Reading an antibody interface with a Bacillus group-specific protein

The starting design is an antibody Fv set against a largely helical site on a group-specific protein from Bacillus.

Target: MPKKKIEDFLTDSEKEELIENYKCLREARTKREANHFGEVVNHLLNKAKKRIIEDAGIPDENAATIQTKRKALF

Starting design: VH: QVQLVESGPGRVKPSQTLSLTCTVSGDSGLDGGALLNWIRQPAGKELEWIGRIFVRGITRYNPSLKSRVTISVDRSKNEFSLTLNSVTAADTAVYFCGRSESLSPGGYWGQGTLVTVSS VL: AIQMTQSPSTLSASVGDRVTITCRASQDIYDNLAWYQQKPGKAPKLLIYDASNLQSGVPTRFSGSGSGTEFTLTISSLQPDDFASYYCQQYASSYTFGRGTKVEIK

Backbone model:
Amino acid sequence: MPKKKIEDFLTDSEKEELIENYKCLREARTKREANHFGEVVNHLLNKAKKRIIEDAGIPDENAATIQTKRKALF
Amino acid sequence: QVQLVESGPGRVKPSQTLSLTCTVSGDSGLDGGALLNWIRQPAGKELEWIGRIFVRGITRYNPSLKSRVTISVDRSKNEFSLTLNSVTAADTAVYFCGRSESLSPGGYWGQGTLVTVSS
Amino acid sequence: AIQMTQSPSTLSASVGDRVTITCRASQDIYDNLAWYQQKPGKAPKLLIYDASNLQSGVPTRFSGSGSGTEFTLTISSLQPDDFASYYCQQYASSYTFGRGTKVEIK
Repeated sequence: MPKKKIEDFLTDSEKEELIENYKCLREARTKREANHFGEVVNHLLNKAKKRIIEDAGIPDENAATIQTKRKALF
Repeated sequence: QVQLVESGPGRVKPSQTLSLTCTVSGDSGLDGGALLNWIRQPAGKELEWIGRIFVRGITRYNPSLKSRVTISVDRSKNEFSLTLNSVTAADTAVYFCGRSESLSPGGYWGQGTLVTVSS
Repeated sequence: AIQMTQSPSTLSASVGDRVTITCRASQDIYDNLAWYQQKPGKAPKLLIYDASNLQSGVPTRFSGSGSGTEFTLTISSLQPDDFASYYCQQYASSYTFGRGTKVEIK
């Protein structure tokens, strides 16, 4: 069974949004900007995490062991 | 508070280029996270998405218009633009510009500008 | 491209009626769906985002449900202000609007 990646659980548009908000977070000059971009990034990663759990049939108590491959998305 | 205003000619001749500018005003202006859209609606017809741009990045266009459309942004002026080449009567529509903070819509829209393609 | 099939095209209803409008996506879009209200001569107004989240300032008689490929907008008790056109929009891959549903007075 091929190994599934976090990007397999994001739509084309969500991947674009994730990448763009990571870029903006790296370049943020104020705490307000960093919080906004960080919130968008976390929201998208949480969506993908939930979709990974649903696809695998893993109970929620095991969700913390699912690896998020943030680096692979950039 | 963010406000968007579309501007440009109200009439364009067939085969010419339609050019519109959306001016974004307010505290947030065109910050780096903004997602900017153009949509249009012919009289009595459905909404059609033209394209979008992240202000620092990727553009995406409606495949049916991709060969004729360009969207660009000028952060120094808080403006973004639409260029649609080789227009016909089918391009007559009300054009709206929009801004959101994410792909989930619910940002801000202009009131629209009518562009008529006629000789 | 993801196609959105919206039904019905036109709906006749009376004040107080429960109104249901459906959109079907040509592929799984998770919850990446919005509903808009539009009145003649005006920009679309966002009602629902992420399939079921009510936009701030929108009356609670509006609700959205569904995920994957099938989505529903419901108006629990139609009011005079609700006679308008309604559009769904997917944002999973680019954007696609449904063809709209015109809600008319019966």

Numbering is sequential along each chain, and residues without a chain label belong to the target. Heavy-chain Arg52, Arg56 and Arg60 pair with target glutamates, while light-chain Asp31 and Asp50 pair with Arg51 and Lys47. Light-chain CDR3 forms backbone hydrogen bonds with Thr11 and Ser13.

Every effect comes from comparing computed structures; neither structures nor outcomes are measured. Each round is judged against the parent, the best design so far.

1. Heavy-chain G33R replaces a CDR1 glycine that grazes Phe37. What does it do to binding? Prediction: it enhances binding, and the variant becomes the parent. The arginine rests on His36, while heavy-chain Leu103 moves from Ser13 and Glu17 to Val40 and His43. Longer reach may help, as may that rearrangement.

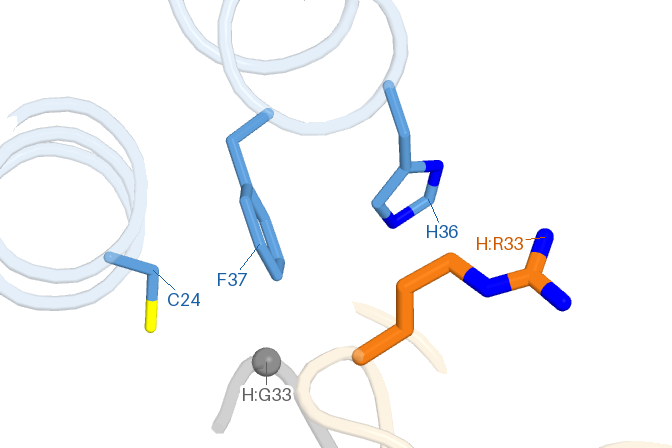
Heavy-chain G33R near Cys24, His36 and Phe37, with the old side chain gray, the new one orange and target residues blue. These views use one predicted model apiece and draw its polar contacts as dashes; the text counts only contacts that most of the models share.

2. Light-chain Y91H changes a CDR3 tyrosine that has a backbone hydrogen bond with Ser13. What happens to the strength of the complex? Prediction: nothing notable, so the parent stays. Histidine only brushes Ser13, suggesting that this bond contributes little.

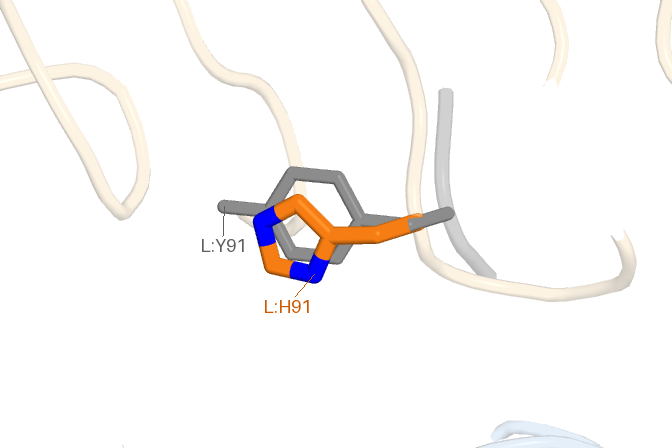
Light-chain Y91H, with no target residue close enough to draw.

3. Heavy-chain G32V/R56V comes with light-chain Y30D. The glycine skims Phe37, the arginine lies against Cys24, and the tyrosine against Thr11 and Arg51. Is affinity enhanced? Prediction: no, greatly diminished. The variant finds no reliable placement, so contacts cannot explain the loss.

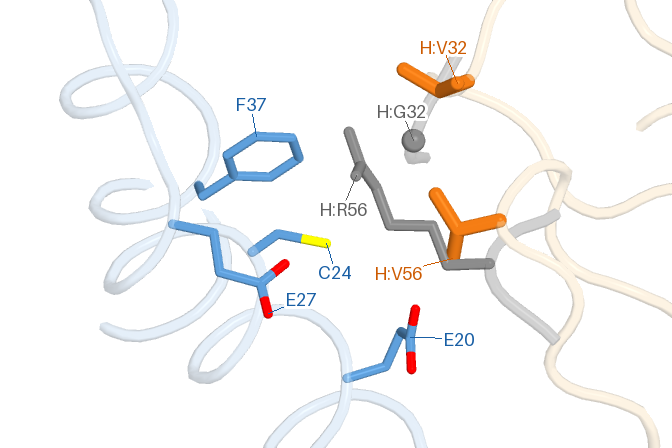
Heavy-chain G32V/R56V laid onto the parent's pose, near Glu20, Cys24, Glu27 and Phe37.

4. Heavy-chain S102V alters a CDR3 serine that hydrogen-bonds to Asn21 and touches Val40; light-chain Y30D again removes the ring beside Thr11 and Arg51. How is the favourability of binding affected? Prediction: it falls sharply. The binding arrangement is again uncertain. Sharing Y30D with round 3 makes that substitution a suspect, though it is never tested alone.

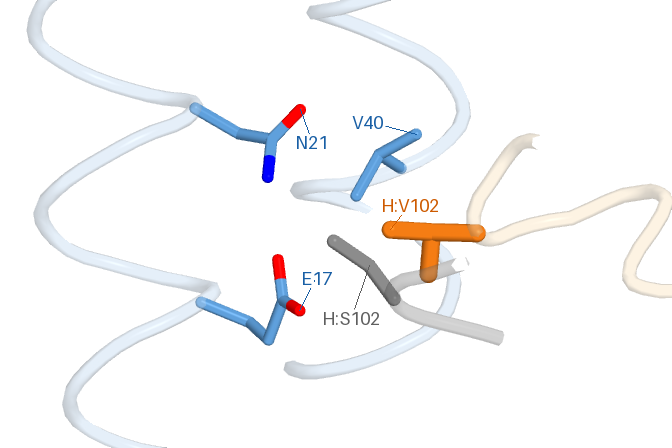
Heavy-chain S102V near Glu17, Asn21 and Val40.

5. Heavy-chain G32F replaces the glycine near Phe37, and light-chain N32R an asparagine hydrogen-bonded to Thr11 and Glu14. Does the binder stick better? Prediction: yes, and both substitutions carry forward. The phenylalanine nestles against target Arg32, Glu33, His36 and Phe37. The arginine forms a salt bridge with Glu14, despite nearby Lys47. Added packing and charge pairing are both plausible contributors.

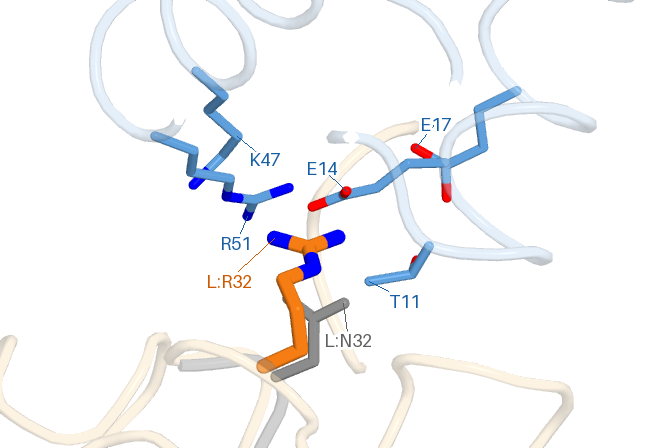
Light-chain N32R among Thr11, Glu14, Glu17, Lys47 and Arg51.

6. Heavy-chain L103I joins light-chain A92S/S94G. The leucine contacts Glu17, Val40, His43 and Leu44; the alanine has backbone bonds with Thr11, Asp12 and Ser13, and the serine with Ser13. Is this worth synthesizing for tighter binding? Prediction: likely yes, and it becomes the parent. Isoleucine packs against Ser13, Glu14 and Glu17, while the light-chain pair keeps its bonds to Thr11 and Ser13. The loops may fit better, but no single substitution can take the credit.

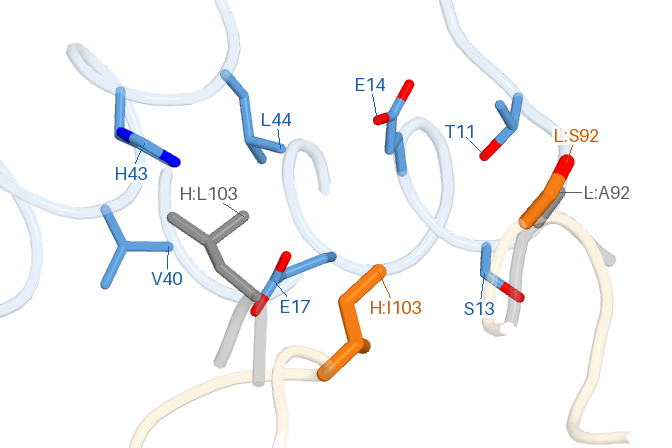
Light-chain A92S and heavy-chain L103I near Thr11, Ser13, Glu14, Glu17, Val40, His43 and Leu44.

7. Heavy-chain F32P/F54W comes with light-chain R32I. The first phenylalanine covers the His36 patch, the second touches Glu20, Cys24 and Phe37, and the arginine pairs with Glu14. What does this do to binding? Prediction: it impairs binding severely. Proline and isoleucine hardly reach the target, and tryptophan shifts to Glu16, Glu17 and Glu20. The combined loss of packing and a salt bridge is the likely cause.

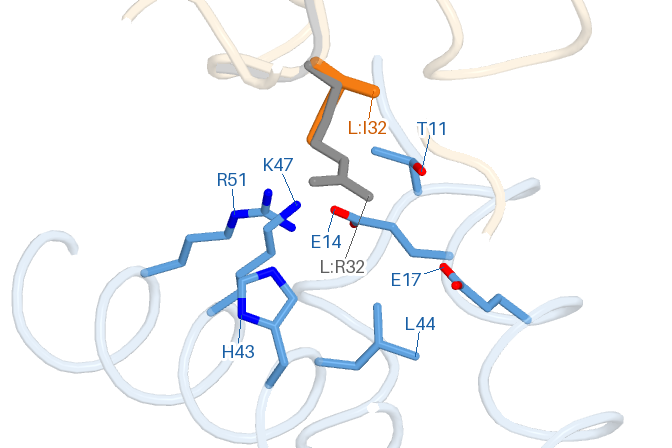
Light-chain R32I near Thr11, Glu14, Glu17, His43, Leu44, Lys47 and Arg51.

8. Light-chain S92R changes the CDR3 serine bonded to Thr11 and Ser13. What happens to the strength of the complex? Prediction: it weakens greatly. Some bonds persist, but the backbone-to-backbone link with Ser13 disappears, as does the bond from light-chain Gly94. A bulky side chain probably disturbs this close approach.

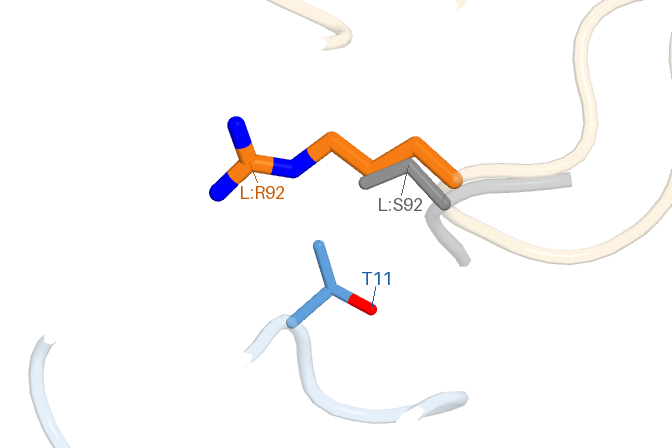
Light-chain S92R beside Thr11.

9. Heavy-chain R60E reverses the charge of a CDR2 arginine paired with Glu16. Is affinity enhanced? Prediction: no, diminished. Glutamate now faces glutamate, so repulsion probably replaces attraction.

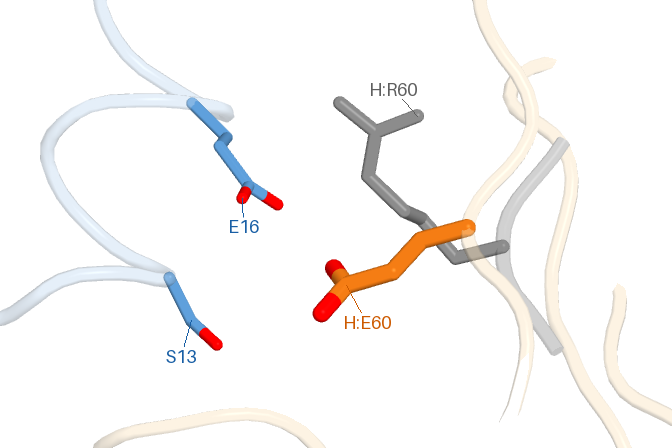
Heavy-chain R60E near Ser13 and Glu16.

10. Heavy-chain R33M/I58R accompanies light-chain R32N. The old residues touch His36, Glu20, and Glu14 with Lys47, respectively. How is the favourability of binding affected? Prediction: it goes down. Methionine contacts Glu20 and Phe37, the new arginine pairs with Glu20, and asparagine hydrogen-bonds to Glu14. The gained salt bridge apparently cannot offset losses that include those to Glu14 and Glu33.

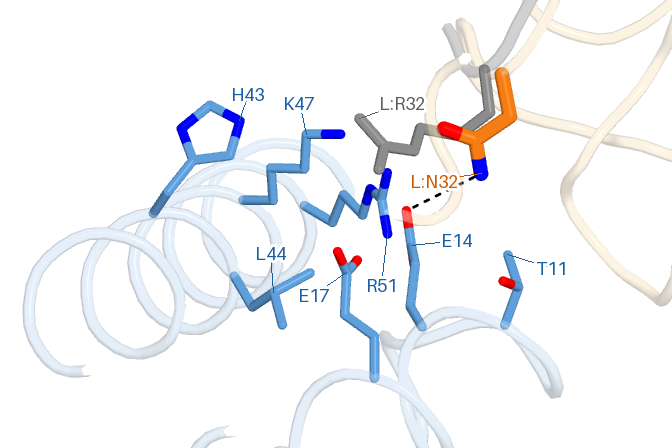
Light-chain R32N near Thr11, Glu14, Glu17, His43, Leu44, Lys47 and Arg51.

11. Heavy-chain R56Y replaces a CDR2 arginine that now pairs with Glu33. Does the binder stick better? Prediction: binding stays roughly where it was, and the parent is kept. Tyrosine hydrogen-bonds to Glu33 and leans on Cys24 and Phe37, which may make up for the salt bridge.

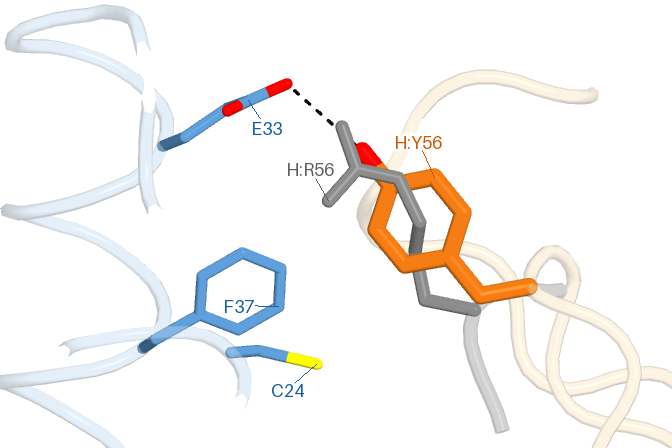
Heavy-chain R56Y near Cys24, Glu33 and Phe37.

12. Heavy-chain R56D/E101D comes with light-chain Y91N. The arginine pairs with Glu33, the glutamate grazes His36 and Val40, and the tyrosine grazes Ser13. Is this worth synthesizing? Prediction: no, it probably binds worse. Heavy-chain Asp56 touches only Cys24, heavy-chain Asp101 has no lasting contact, and the asparagine gains a backbone bond with Ser13. Acid may suit the Glu33 neighbourhood poorly, though heavy-chain Ile103 also shifts.

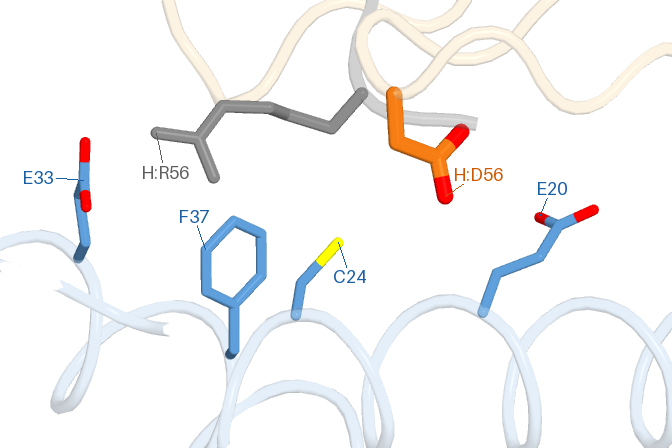
Heavy-chain R56D near Glu20, Cys24, Glu33 and Phe37.

13. Light-chain Y30N/D50S changes the CDR1 tyrosine on Thr11 and Arg51 and the CDR2 aspartate paired with Lys47. What does this do to binding? Prediction: it impairs binding. Asparagine hydrogen-bonds to Arg51, but serine makes no steady contact. The missing salt bridge may matter, as may the reduced packing.

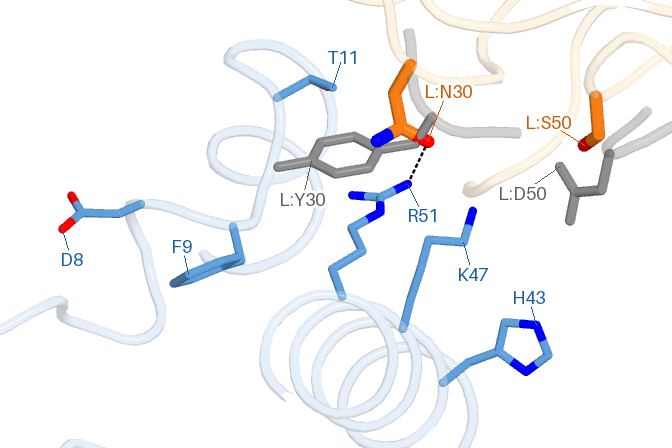
Light-chain Y30N/D50S near Asp8, Phe9, Thr11, His43, Lys47 and Arg51.

14. Heavy-chain F54Y/R60K joins light-chain G94Y. The phenylalanine touches Glu20, Cys24 and Phe37, the arginine pairs with Glu16, and the glycine bonds to Ser13. What happens to the strength of the complex? Prediction: it weakens. Lysine preserves the salt bridge, but heavy-chain Tyr54 retains only Glu20 and light-chain Tyr94 loses the backbone bond, making the tyrosines the likelier causes.

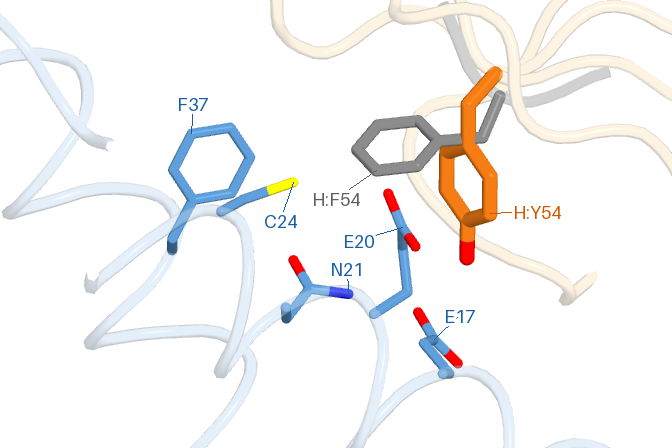
Heavy-chain F54Y near Glu17, Glu20, Asn21, Cys24 and Phe37.

15. Light-chain Y30Q replaces the ring lying on Thr11 and Arg51. Is affinity enhanced? Prediction: no, comparable, so the parent stays. Glutamine both packs against Arg51 and hydrogen-bonds to it, suggesting that an aromatic ring is optional here.

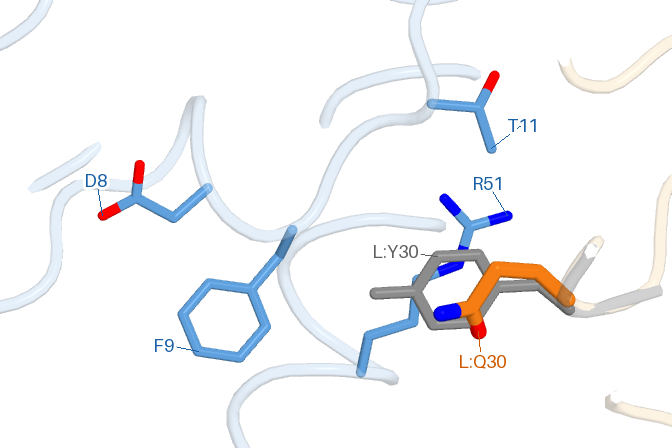
Light-chain Y30Q near Asp8, Phe9, Thr11 and Arg51.

16. Heavy-chain F54Y/I103L comes with light-chain D31N. The phenylalanine touches Glu20, Cys24 and Phe37, the isoleucine Ser13, Glu14 and Glu17, and the aspartate pairs with Lys47 and Arg51. How is the favourability of binding affected? Prediction: it goes down. Tyrosine hydrogen-bonds to Glu20 and Asn21 but leaves Cys24 and Phe37, leucine returns to Val40, His43 and Leu44, and asparagine loses both salt bridges. Any of these could contribute.

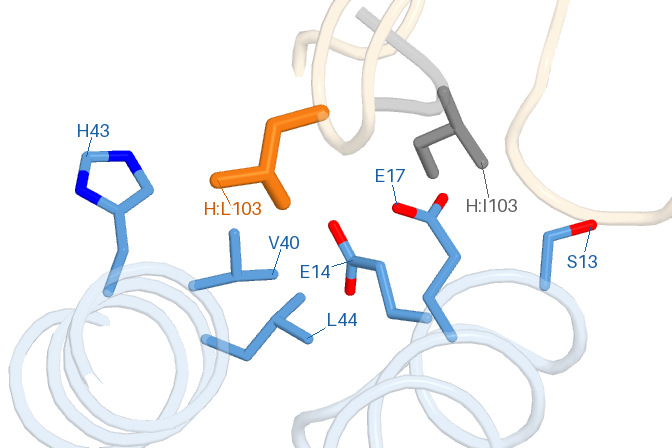
Heavy-chain I103L near Ser13, Glu14, Glu17, Val40, His43 and Leu44.

17. Light-chain R32N, alone this time, replaces the CDR1 arginine that pairs with Glu14 and touches Lys47. Does the binder stick better? Prediction: no, binding gets worse. Asparagine offers only a hydrogen bond to Glu14, and light-chain Asp31 loses its bridge to Lys47. The arginine seems to support a small network of charges.

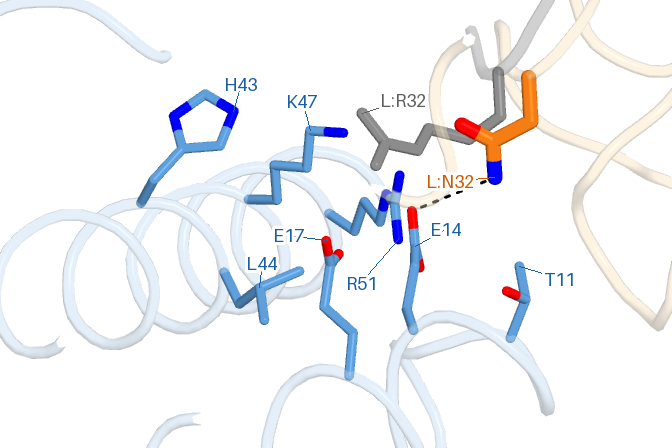
Light-chain R32N near Thr11, Glu14, Glu17, His43, Leu44, Lys47 and Arg51.

18. Heavy-chain F32T replaces the CDR1 ring against target Arg32, Glu33, His36 and Phe37. Is this worth synthesizing? Prediction: no, it probably binds worse. Threonine hydrogen-bonds to Glu33, while heavy-chain Arg56 loses its bridge there. A small polar group appears to be a poor exchange for broad packing.

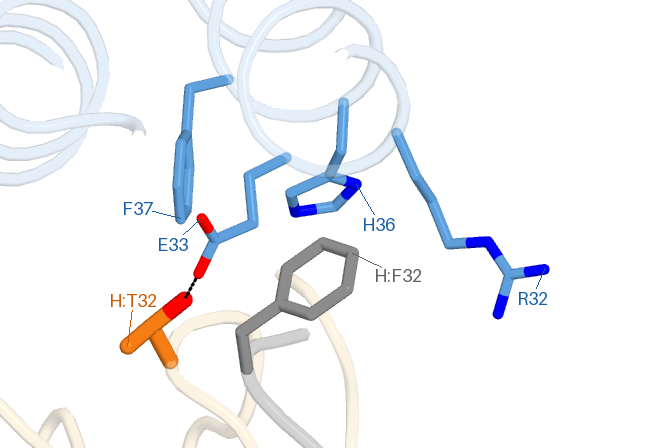
Heavy-chain F32T near target Arg32, Glu33, His36 and Phe37.

The best design overall comes from round 6 and carries heavy-chain G32F/G33R/L103I and light-chain N32R/A92S/S94G. It is predicted to bind far better than the start, with a confidently modelled interface.

Final design: VH: QVQLVESGPGRVKPSQTLSLTCTVSGDSGLDFRALLNWIRQPAGKELEWIGRIFVRGITRYNPSLKSRVTISVDRSKNEFSLTLNSVTAADTAVYFCGRSESISPGGYWGQGTLVTVSS VL: AIQMTQSPSTLSASVGDRVTITCRASQDIYDRLAWYQQKPGKAPKLLIYDASNLQSGVPTRFSGSGSGTEFTLTISSLQPDDFASYYCQQYSSGYTFGRGTKVEIK

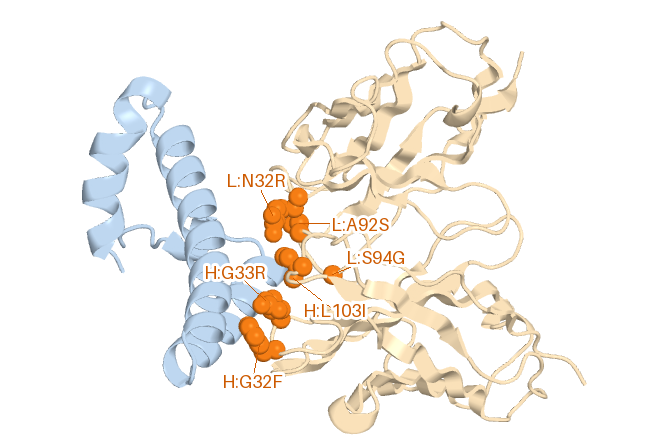
The final complex, with the target pale blue, the binder pale orange and side chains that differ from the start as orange spheres.

For this target, the predictions favor positive charges facing its glutamates, notably heavy-chain Arg60 at Glu16 and light-chain Arg32 at Glu14. They favor a large ring at heavy-chain 32 against His36 and Phe37, with arginine rather than glycine at heavy-chain 33. Light-chain 92 appears to need a small side chain so that its backbone can meet Ser13.

With support only from combined substitutions, they also favor heavy-chain Phe54 and Ile103, light-chain Gly94, and light-chain Asp31 and Asp50 opposite Lys47 and Arg51. Heavy-chain 56 tolerates tyrosine, light-chain 30 glutamine and light-chain 91 histidine. The changes to avoid are acid at heavy-chain 60, bulk at light-chain 92, loss of the ring or charge at heavy-chain and light-chain 32 respectively, and possibly aspartate at light-chain 30.